A single phenylalanine, exposed on a helix near the start of the target, gives this site its character: a greasy aromatic patch with charged residues around it. The target is a ferrous iron transporter FeoA-like domain-containing protein from Fusobacteriota, and the binder is an 85-residue minibinder. Structures and outcomes here, whether gains, losses or no change, are all computed estimates, not measurements, and whether any design really binds is unknown.

Target sequence: MACPITFAESNKTLKIVKILGGDRAKSKLLDRGLRVGEYLSMSKGSCRGNIILKTKTSKYAVGFGLASKIIVDEV

Starting binder sequence: GQDDRLRRILSEARNIAERTLRRIRRTSSKRRRRRLIRRMARIIIRLARRMGFSHARRQARNFVSYFFTNGGGNYFDFDFIFEVD

In silico complex, binder last:
């Protein structure tokens, strides 16, 4: 069952299945290669409450608002 | 559609969490803070069930944990992403 990433388990492999929001939100994510089909995991942020997303190559700090627009499945 | 439904549920969860945080900030009682957080979690569980989430209780717990780890509602409206180390 797909859910916003803010509801997902930490430190598990997740797959992006949908990005909510307009072109601006999608563009910010696509600039980092975060698109539908991408695999990632999540952990708690350590500075000022950011969500940390990990891909195979990179780590990103993402604001809670933008993160909530990322819909994922647990793999 | 389903996208609009997801946006509405996320908005509801955000509003409840922000309201709970404001109430928590007004009390020094550790017991009252725990009670407020439990009440919020119960409401989020109901929302998660309404959405058909397969693991509504666990998923609501994840949301509550992430919300309080991420500085509460102060950052809900920040749409930022930047690469870290």
């Amino acid at each position: 069952m797909a859910c916003p990433i803010t509801f997902a388990e930490s430190n598990k492999t997740l797959k992006i299945v949908k990005i909510l929001g307009g072109d601006r939100a999608k563009s910010k994510l696509l600039d980092r290669g975060l698109r539908v089909g991408e695999y990632l995991s999540m952990s708690k942020g350590s500075c000022r409450g950011n969500i940390i997303l990990k891909t195979k190559t990179s780590k990103y700090a993402v604001g809670f608002g933008l993160a909530s627009k990322i819909i994922v499945d647990e793999v | 559609g389903q996208d609009d439904r997801l946006r509405r549920i996320l908005s509801e969860a955000r509003n409840i969490a922000e309201r709970t945080l404001r109430r928590i900030r007004r009390t020094s009682s550790k017991r009252r803070r725990r009670r407020l957080i439990r009440r919020m979690a119960r409401i989020i569980i109901r929302l998660a069930r309404r959405m058909g989430f397969s693991h509504a209780r666990r998923q609501a717990r994840n949301f509550v944990s992430y919300f309080f780890t991420n500085g509460g509602g102060n950052y809900f409206d920040f749409d930022f992403i930047f690469e870290v180390d």

The phenylalanine is the target's F7. In the starting model, the binder's F53, Q59, N62 and F63 all gather around it. Binder helix 3 runs past it toward target F64, while the binder's tail pairs backbone to backbone with target residues 59 to 63. At the edges, binder D3 and R58 form salt bridges with target K18 and with E9 and E74. This design is the first template; each candidate is compared with the template of the moment.

## Candidate 1: R to D at position 7, F to L at position 82

The mutations R to D at position 7 (helix 1) and F to L at position 82 (strand 1) are modelled together, and the pair is predicted to make the binder less sticky toward the target. In the template, R7 lies only lightly against target L20 and G21, and F82 shares backbone hydrogen bonds with A61. The variant's placement is too uncertain to show new contacts, so the loss cannot be assigned to either mutation. The template stays.

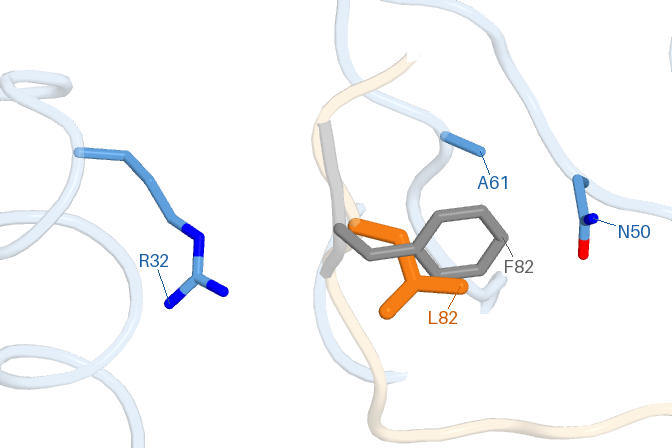
F to L at position 82, with the old side chain gray, the new one orange and target residues R32, N50 and A61 blue. These views use one predicted model apiece and draw its polar contacts as dashes; only those that persist from model to model count as bonds in the text.

## Candidate 2: Y to N at position 66

Binding-wise, the Y to N variant at position 66 is predicted to be improved. On helix 3, Y66 lies against target T6, M42 and K44, and its side chain hydrogen-bonds to the backbone of A8 and S10. N66 bonds instead to the backbone of T6 and A8 and keeps touching M42. Nearby, N62 loses its hydrogen bonds to A8 and E9, so the gain is not free. Probably a compact, neutral polar side chain suits this exposed backbone. N66 joins the template.

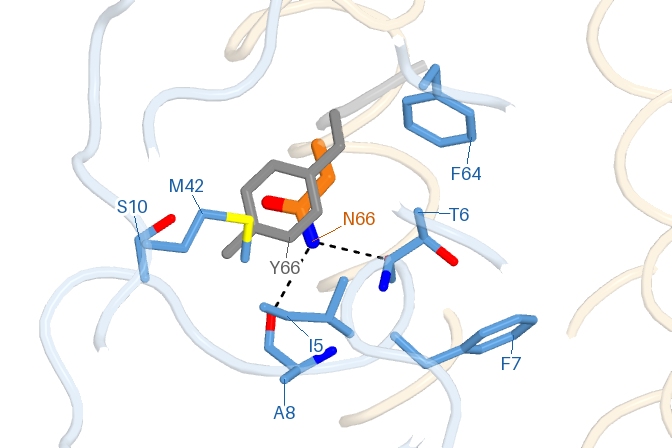
Y to N at position 66, with target residues I5, T6, F7, A8, S10, M42 and F64.

## Candidate 3: L to I at position 10

Assuming the binder acquires L to I at position 10, the complex is predicted to be far more stable. This helix 1 residue rests on target P4 and S68 before the mutation, and on the same two residues after it. Both side chains are nonpolar and equal in size, which fits the greasy side of P4, but the unchanged contacts do not explain so large a gain. I10 joins the template.

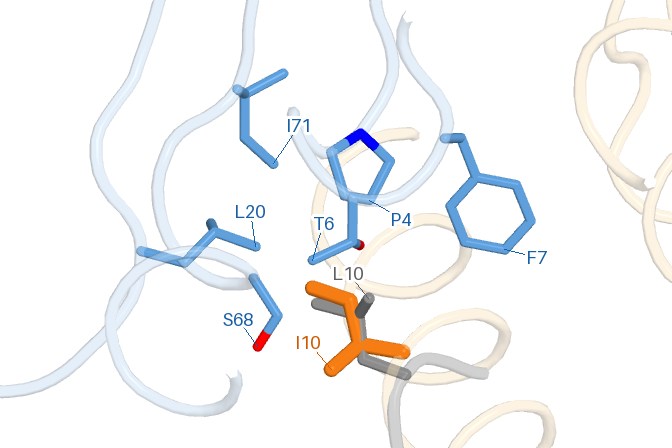
L to I at position 10, with target residues P4, T6, F7, L20, S68 and I71.

## Candidate 4: F to L at position 63

The mutation F to L at position 63 appears, by prediction, to impair binding to the target severely. F63 sits on helix 3 among target T6, F7 and F64, at the heart of the aromatic patch. With leucine, the model no longer places the binder with confidence, so no new contacts can be read. A likely reason is the lost aromatic ring, which has two target phenylalanines as neighbors. The template keeps F63.

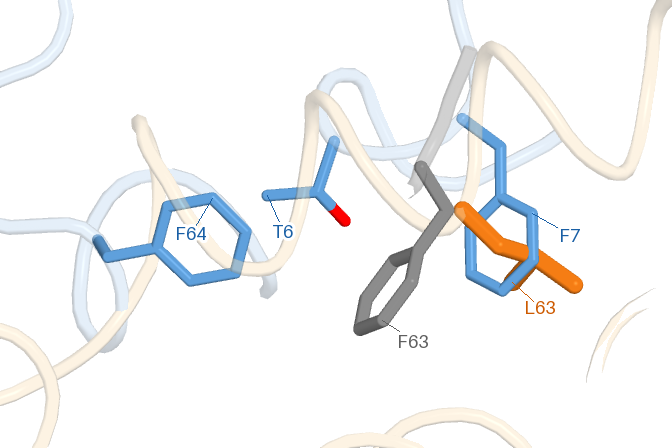
F to L at position 63, laid onto the earlier design's pose, with target residues T6, F7 and F64.

## Candidate 5: N to D at position 66

With N to D at position 66, the binder is predicted to be far less sticky toward the target. N66, already in the template, hydrogen-bonds through its side chain to the backbone of T6 and A8 and touches M42. Aspartate is almost the same size but carries a negative charge, and its modelled placement is not trustworthy enough to show contacts. The charge is the plausible culprit, since both tyrosine and asparagine are neutral here. N66 stays.

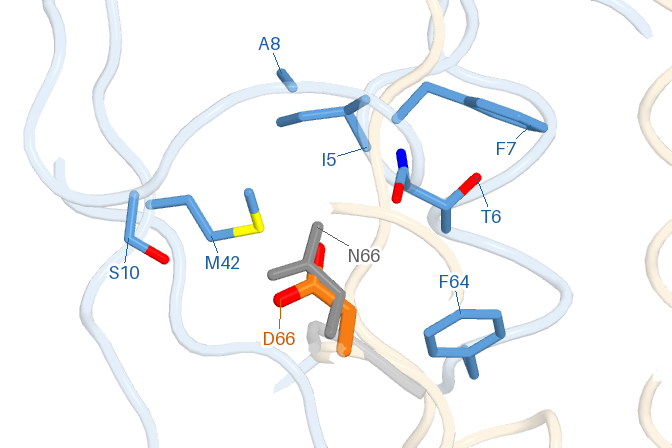
N to D at position 66, laid onto the earlier design's pose, with target residues I5, T6, F7, A8, S10, M42 and F64.

## Candidate 6: T to A at position 69

Binding-wise, the T to A variant at position 69 is predicted to be improved. T69, on helix 3, makes only slight contact with target G45. As alanine, the residue hydrogen-bonds through its backbone to S46. Next door, N70 gains contact with G49 but loses a hydrogen bond to the backbone of G45, and F80 lets go of V62. The smaller side chain may allow a closer approach to this target loop. A69 joins the template.

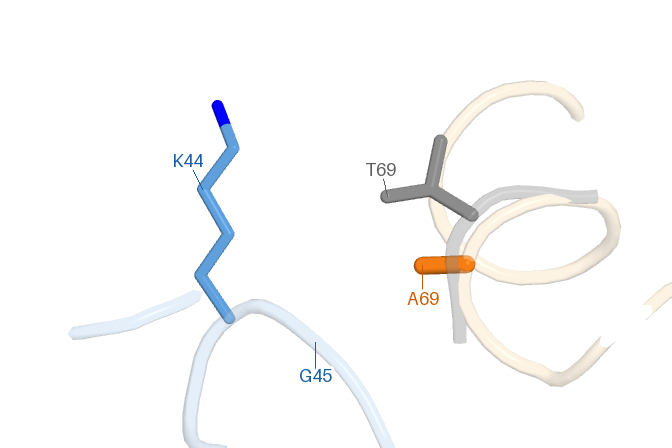
T to A at position 69, with target residues K44 and G45.

## Candidate 7: F to D at position 63, V to E at position 84

Assuming the binder acquires both F to D at position 63 and V to E at position 84, the complex is predicted to be far less stable. F63 fills the space by T6, F7 and F64; V84, in the tail, pairs with the backbone of K59 and lies against K59 and Y60. No reliable new contacts can be read. A charge among target phenylalanines is a poor match on general grounds, but the pair does not show how much each mutation costs. The template is unchanged.

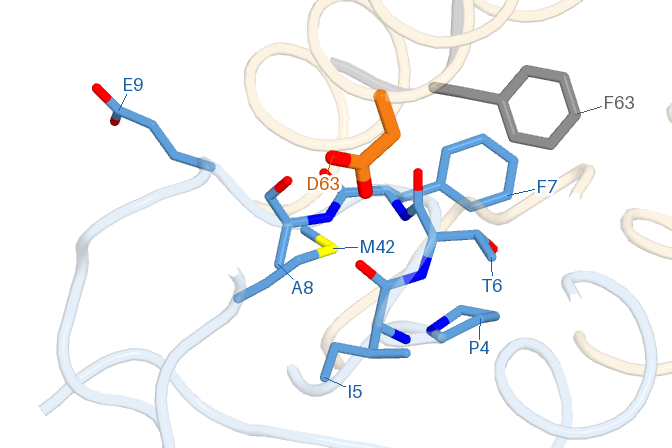
F to D at position 63, laid onto the earlier design's pose, with target residues P4, I5, T6, F7, A8, E9 and M42.

## Candidate 8: N to A at position 70, F to Y at position 82

Together, N to A at position 70 and F to Y at position 82 appear, by prediction, to improve binding to the target. On helix 3, N70 touches G49 and N50 and hydrogen-bonds to the backbone of I51. A70 instead shares backbone hydrogen bonds with R48 and G49 and touches G49 and F64. In strand 1, residue 82 keeps the same contacts with A61. The visible change is at position 70, perhaps because a small nonpolar side chain suits G49 and F64, but the two mutations are not separated. Both join the template.

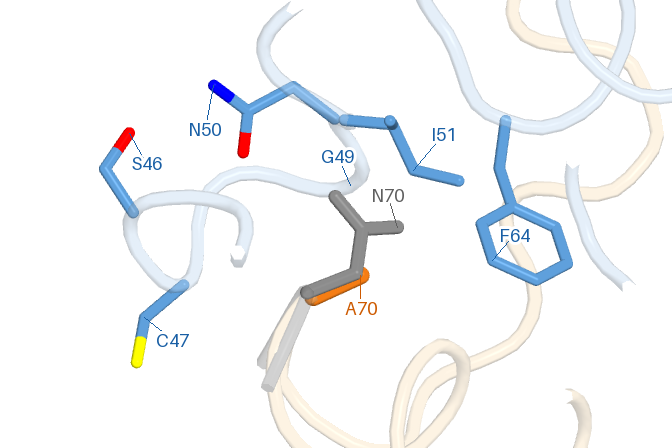
N to A at position 70, with target residues S46, C47, G49, N50, I51 and F64.

## Candidate 9: A to L at position 69

The mutation A to L at position 69 is predicted to render the binder less sticky toward the target. A69 now lies against K44 and shares a backbone hydrogen bond with C47. L69 loses both and only grazes G45, S46 and C47. The bulkier side chain probably holds the helix off the loop. A69 stays in the template.

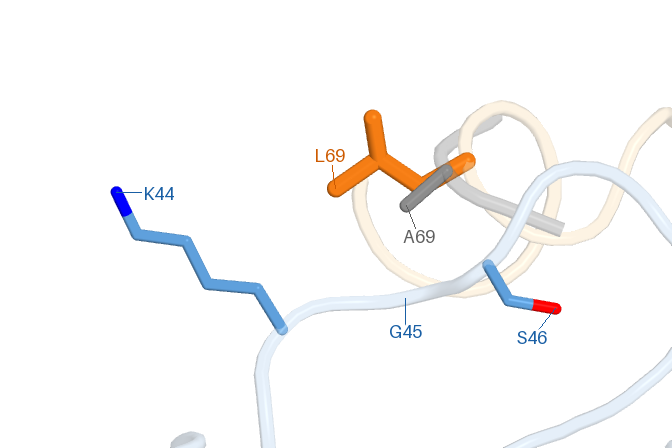
A to L at position 69, with target residues K44, G45 and S46.

## Candidate 10: F to M at position 53

Binding-wise, the F to M variant at position 53 is predicted to be impaired. F53, in a binder loop, covers target M1, C3 and F7; M53 keeps C3 and F7 but drops M1. The binder's M51 picks up P4 and F7, while D3, L6 and I9 lose contacts with K18, I71 and F7. Methionine is greasy but has no ring, which may matter beside F7. The template keeps F53.

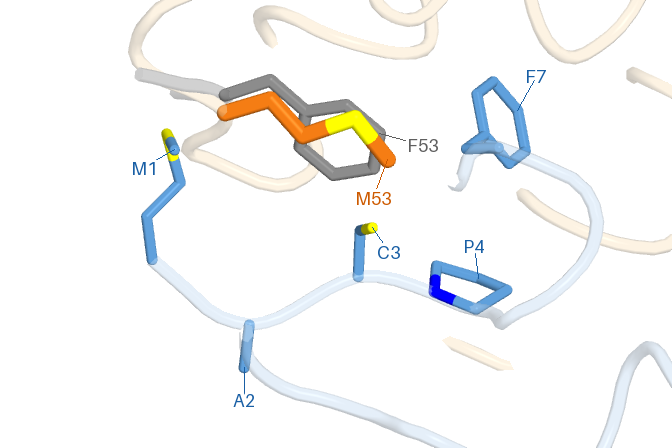
F to M at position 53, with target residues M1, A2, C3, P4 and F7.

## Candidate 11: F to M at position 53, Q to L at position 59

Assuming the binder acquires F to M at position 53 along with Q to L at position 59, the complex is predicted to be far less stable. M53 now touches M1 and C3 but not F7, while residue 59, on helix 3, lies against F7 as either glutamine or leucine. L6, I9 and A70 also lose contacts. The drop is larger than with F to M alone, so the added leucine offers no sign of rescue, though its contact with F7 does not say why. The template is unchanged.

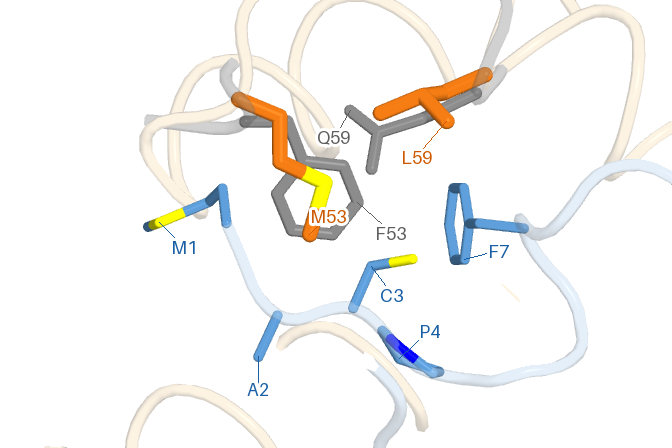
F to M at position 53 and Q to L at position 59, with target residues M1, A2, C3, P4 and F7.

## Candidate 12: R to N at position 14

The mutation R to N at position 14 appears, by prediction, to impair binding to the target. R14, on helix 1, has no steady contact with the target. N14 gains two, lying against F64 and hydrogen-bonding to S68, yet L6, I9 and A70 lose contact with I71, F7 and F64. The new polar contact may simply not repay those greasy ones. R14 stays.

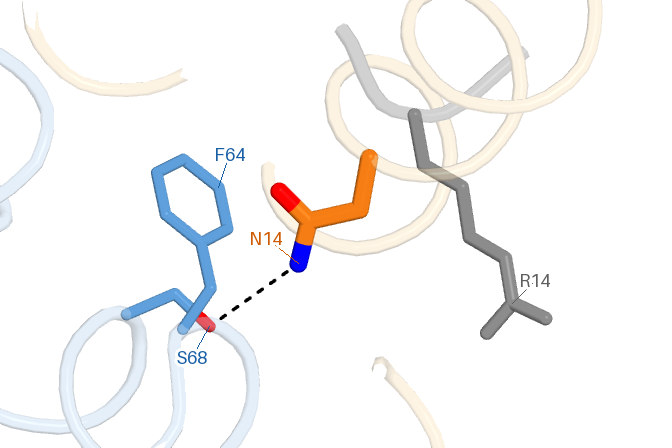
R to N at position 14, with target residues F64 and S68.

## Candidate 13: A to Q at position 13

With A to Q at position 13, the binder is predicted to be far less sticky toward the target. A13, on helix 1, only brushes F7. Q13 touches F7 more fully and hydrogen-bonds to T6, but I10 leaves P4, A69 leaves K44 and A70 leaves F64. The longer side chain probably crowds a tight spot between the helix and the target. A13 stays in the template.

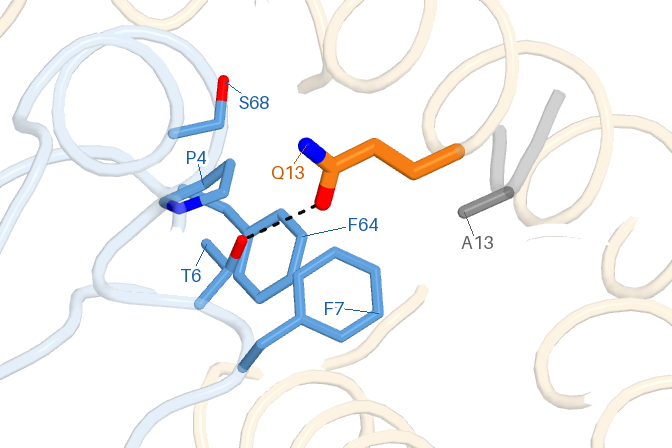
A to Q at position 13, with target residues P4, T6, F7, F64 and S68.

## Candidate 14: A to G at position 70

Binding-wise, the A to G variant at position 70 is predicted to be impaired. A70 shares backbone hydrogen bonds with R48 and G49 and touches G49 and F64; G70 only skims G49, N50 and I51. Farther off, R58 loses its salt bridge with E74, and D79 its own with K28. Glycine has no side chain to lay against F64, a likely part of the cost. The template keeps A70.

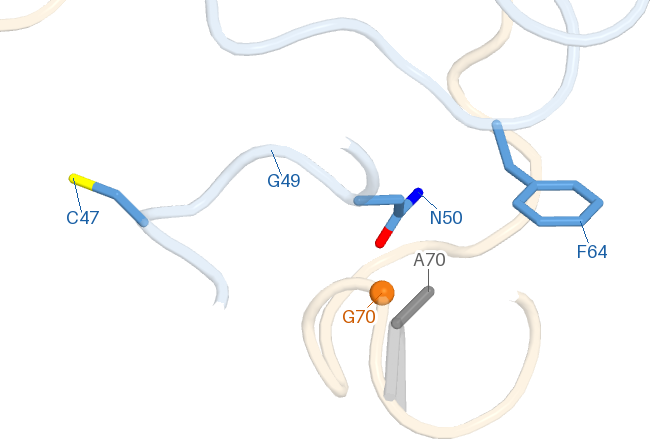
A to G at position 70, with target residues C47, G49, N50 and F64.

## Candidate 15: M to I at position 51

Assuming the binder acquires M to I at position 51, the complex is predicted to be far less stable. M51, on helix 2, makes only passing contact with target M1, and I51 makes none that lasts. R7 loses L20, and D85 loses its backbone hydrogen bond to K59. These small changes do not explain so large a drop. M51 stays.

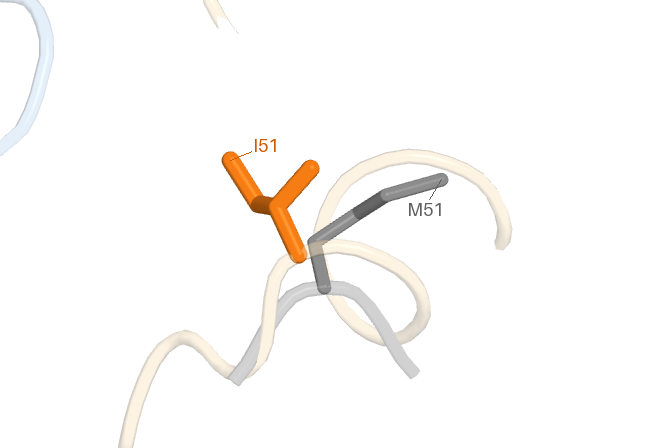
M to I at position 51, where no target residue is close enough to be drawn.

## Candidate 16: E to D at position 83

The mutation E to D at position 83 appears, by prediction, to impair binding to the target. E83, in strand 1, hydrogen-bonds to S58 and lies against Y60. D83 keeps Y60 and gains a salt bridge with R32, but loses S58, and D85 loses its hydrogen bond to K59. The shorter acid perhaps cannot serve S58 as glutamate does. The template keeps E83.

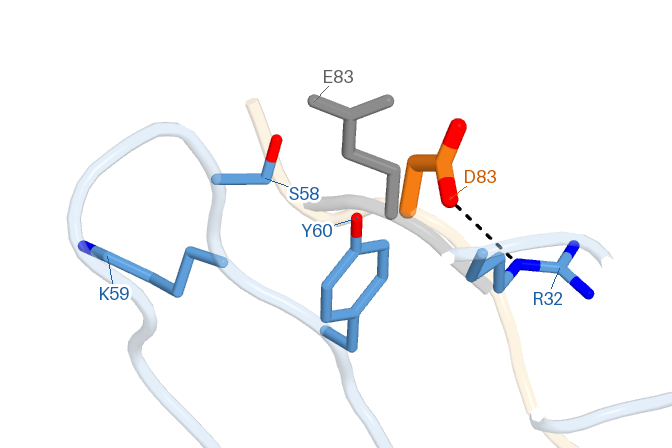
E to D at position 83, with target residues R32, S58, K59 and Y60.

## What this target wants from a binder

The best design overall is the template from candidate 8, carrying L10I, Y66N, T69A, N70A and F82Y. It is predicted to bind far better than the starting design.

Final binder sequence: GQDDRLRRIISEARNIAERTLRRIRRTSSKRRRRRLIRRMARIIIRLARRMGFSHARRQARNFVSNFFAAGGGNYFDFDFIYEVD

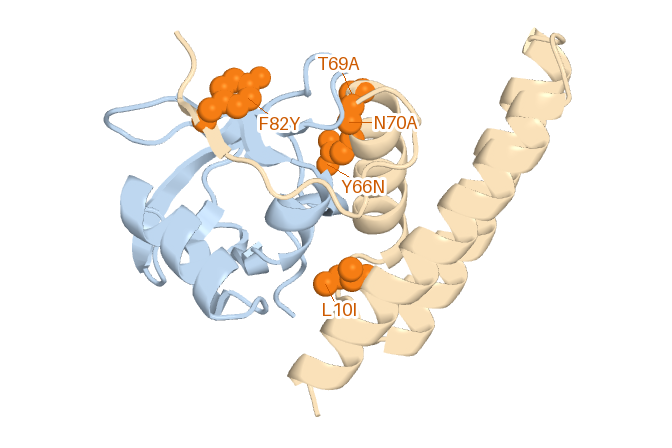
The whole final complex, with the target pale blue, the binder pale orange and the side chains that differ from the start shown as orange spheres.

The predictions favor a greasy, aromatic center. Position 63 wants phenylalanine beside T6, F7 and F64: leucine fares far worse, and aspartate does too, though it is tried only alongside V84E. Position 53 also favors phenylalanine over methionine, and position 10 favors isoleucine over leucine.

Next to that center, position 66 wants a neutral polar side chain that can reach the backbone of T6 and A8. Asparagine is preferred to tyrosine, and a negative charge is best avoided.

Where helix 3 meets the target loop from K44 to G49, small is favored. Alanine at 69 does better than threonine or leucine. Alanine at 70 does better than glycine, but its advantage over asparagine is less certain, since F82Y arrives with it. Position 13 likewise favors alanine over glutamine.

At the rim, glutamate at 83 is preferred to aspartate. The salt bridges from D3 to K18, from R58 to E9 and E74, and from D79 to K28 match opposite charges and look worth keeping, although no mutation tests those binder residues directly. M51 and R14 are also best left alone, even though they hardly touch the target. A new contact is no guarantee of a better prediction: R14N and A13Q each gain some, lose others nearby, and come out behind.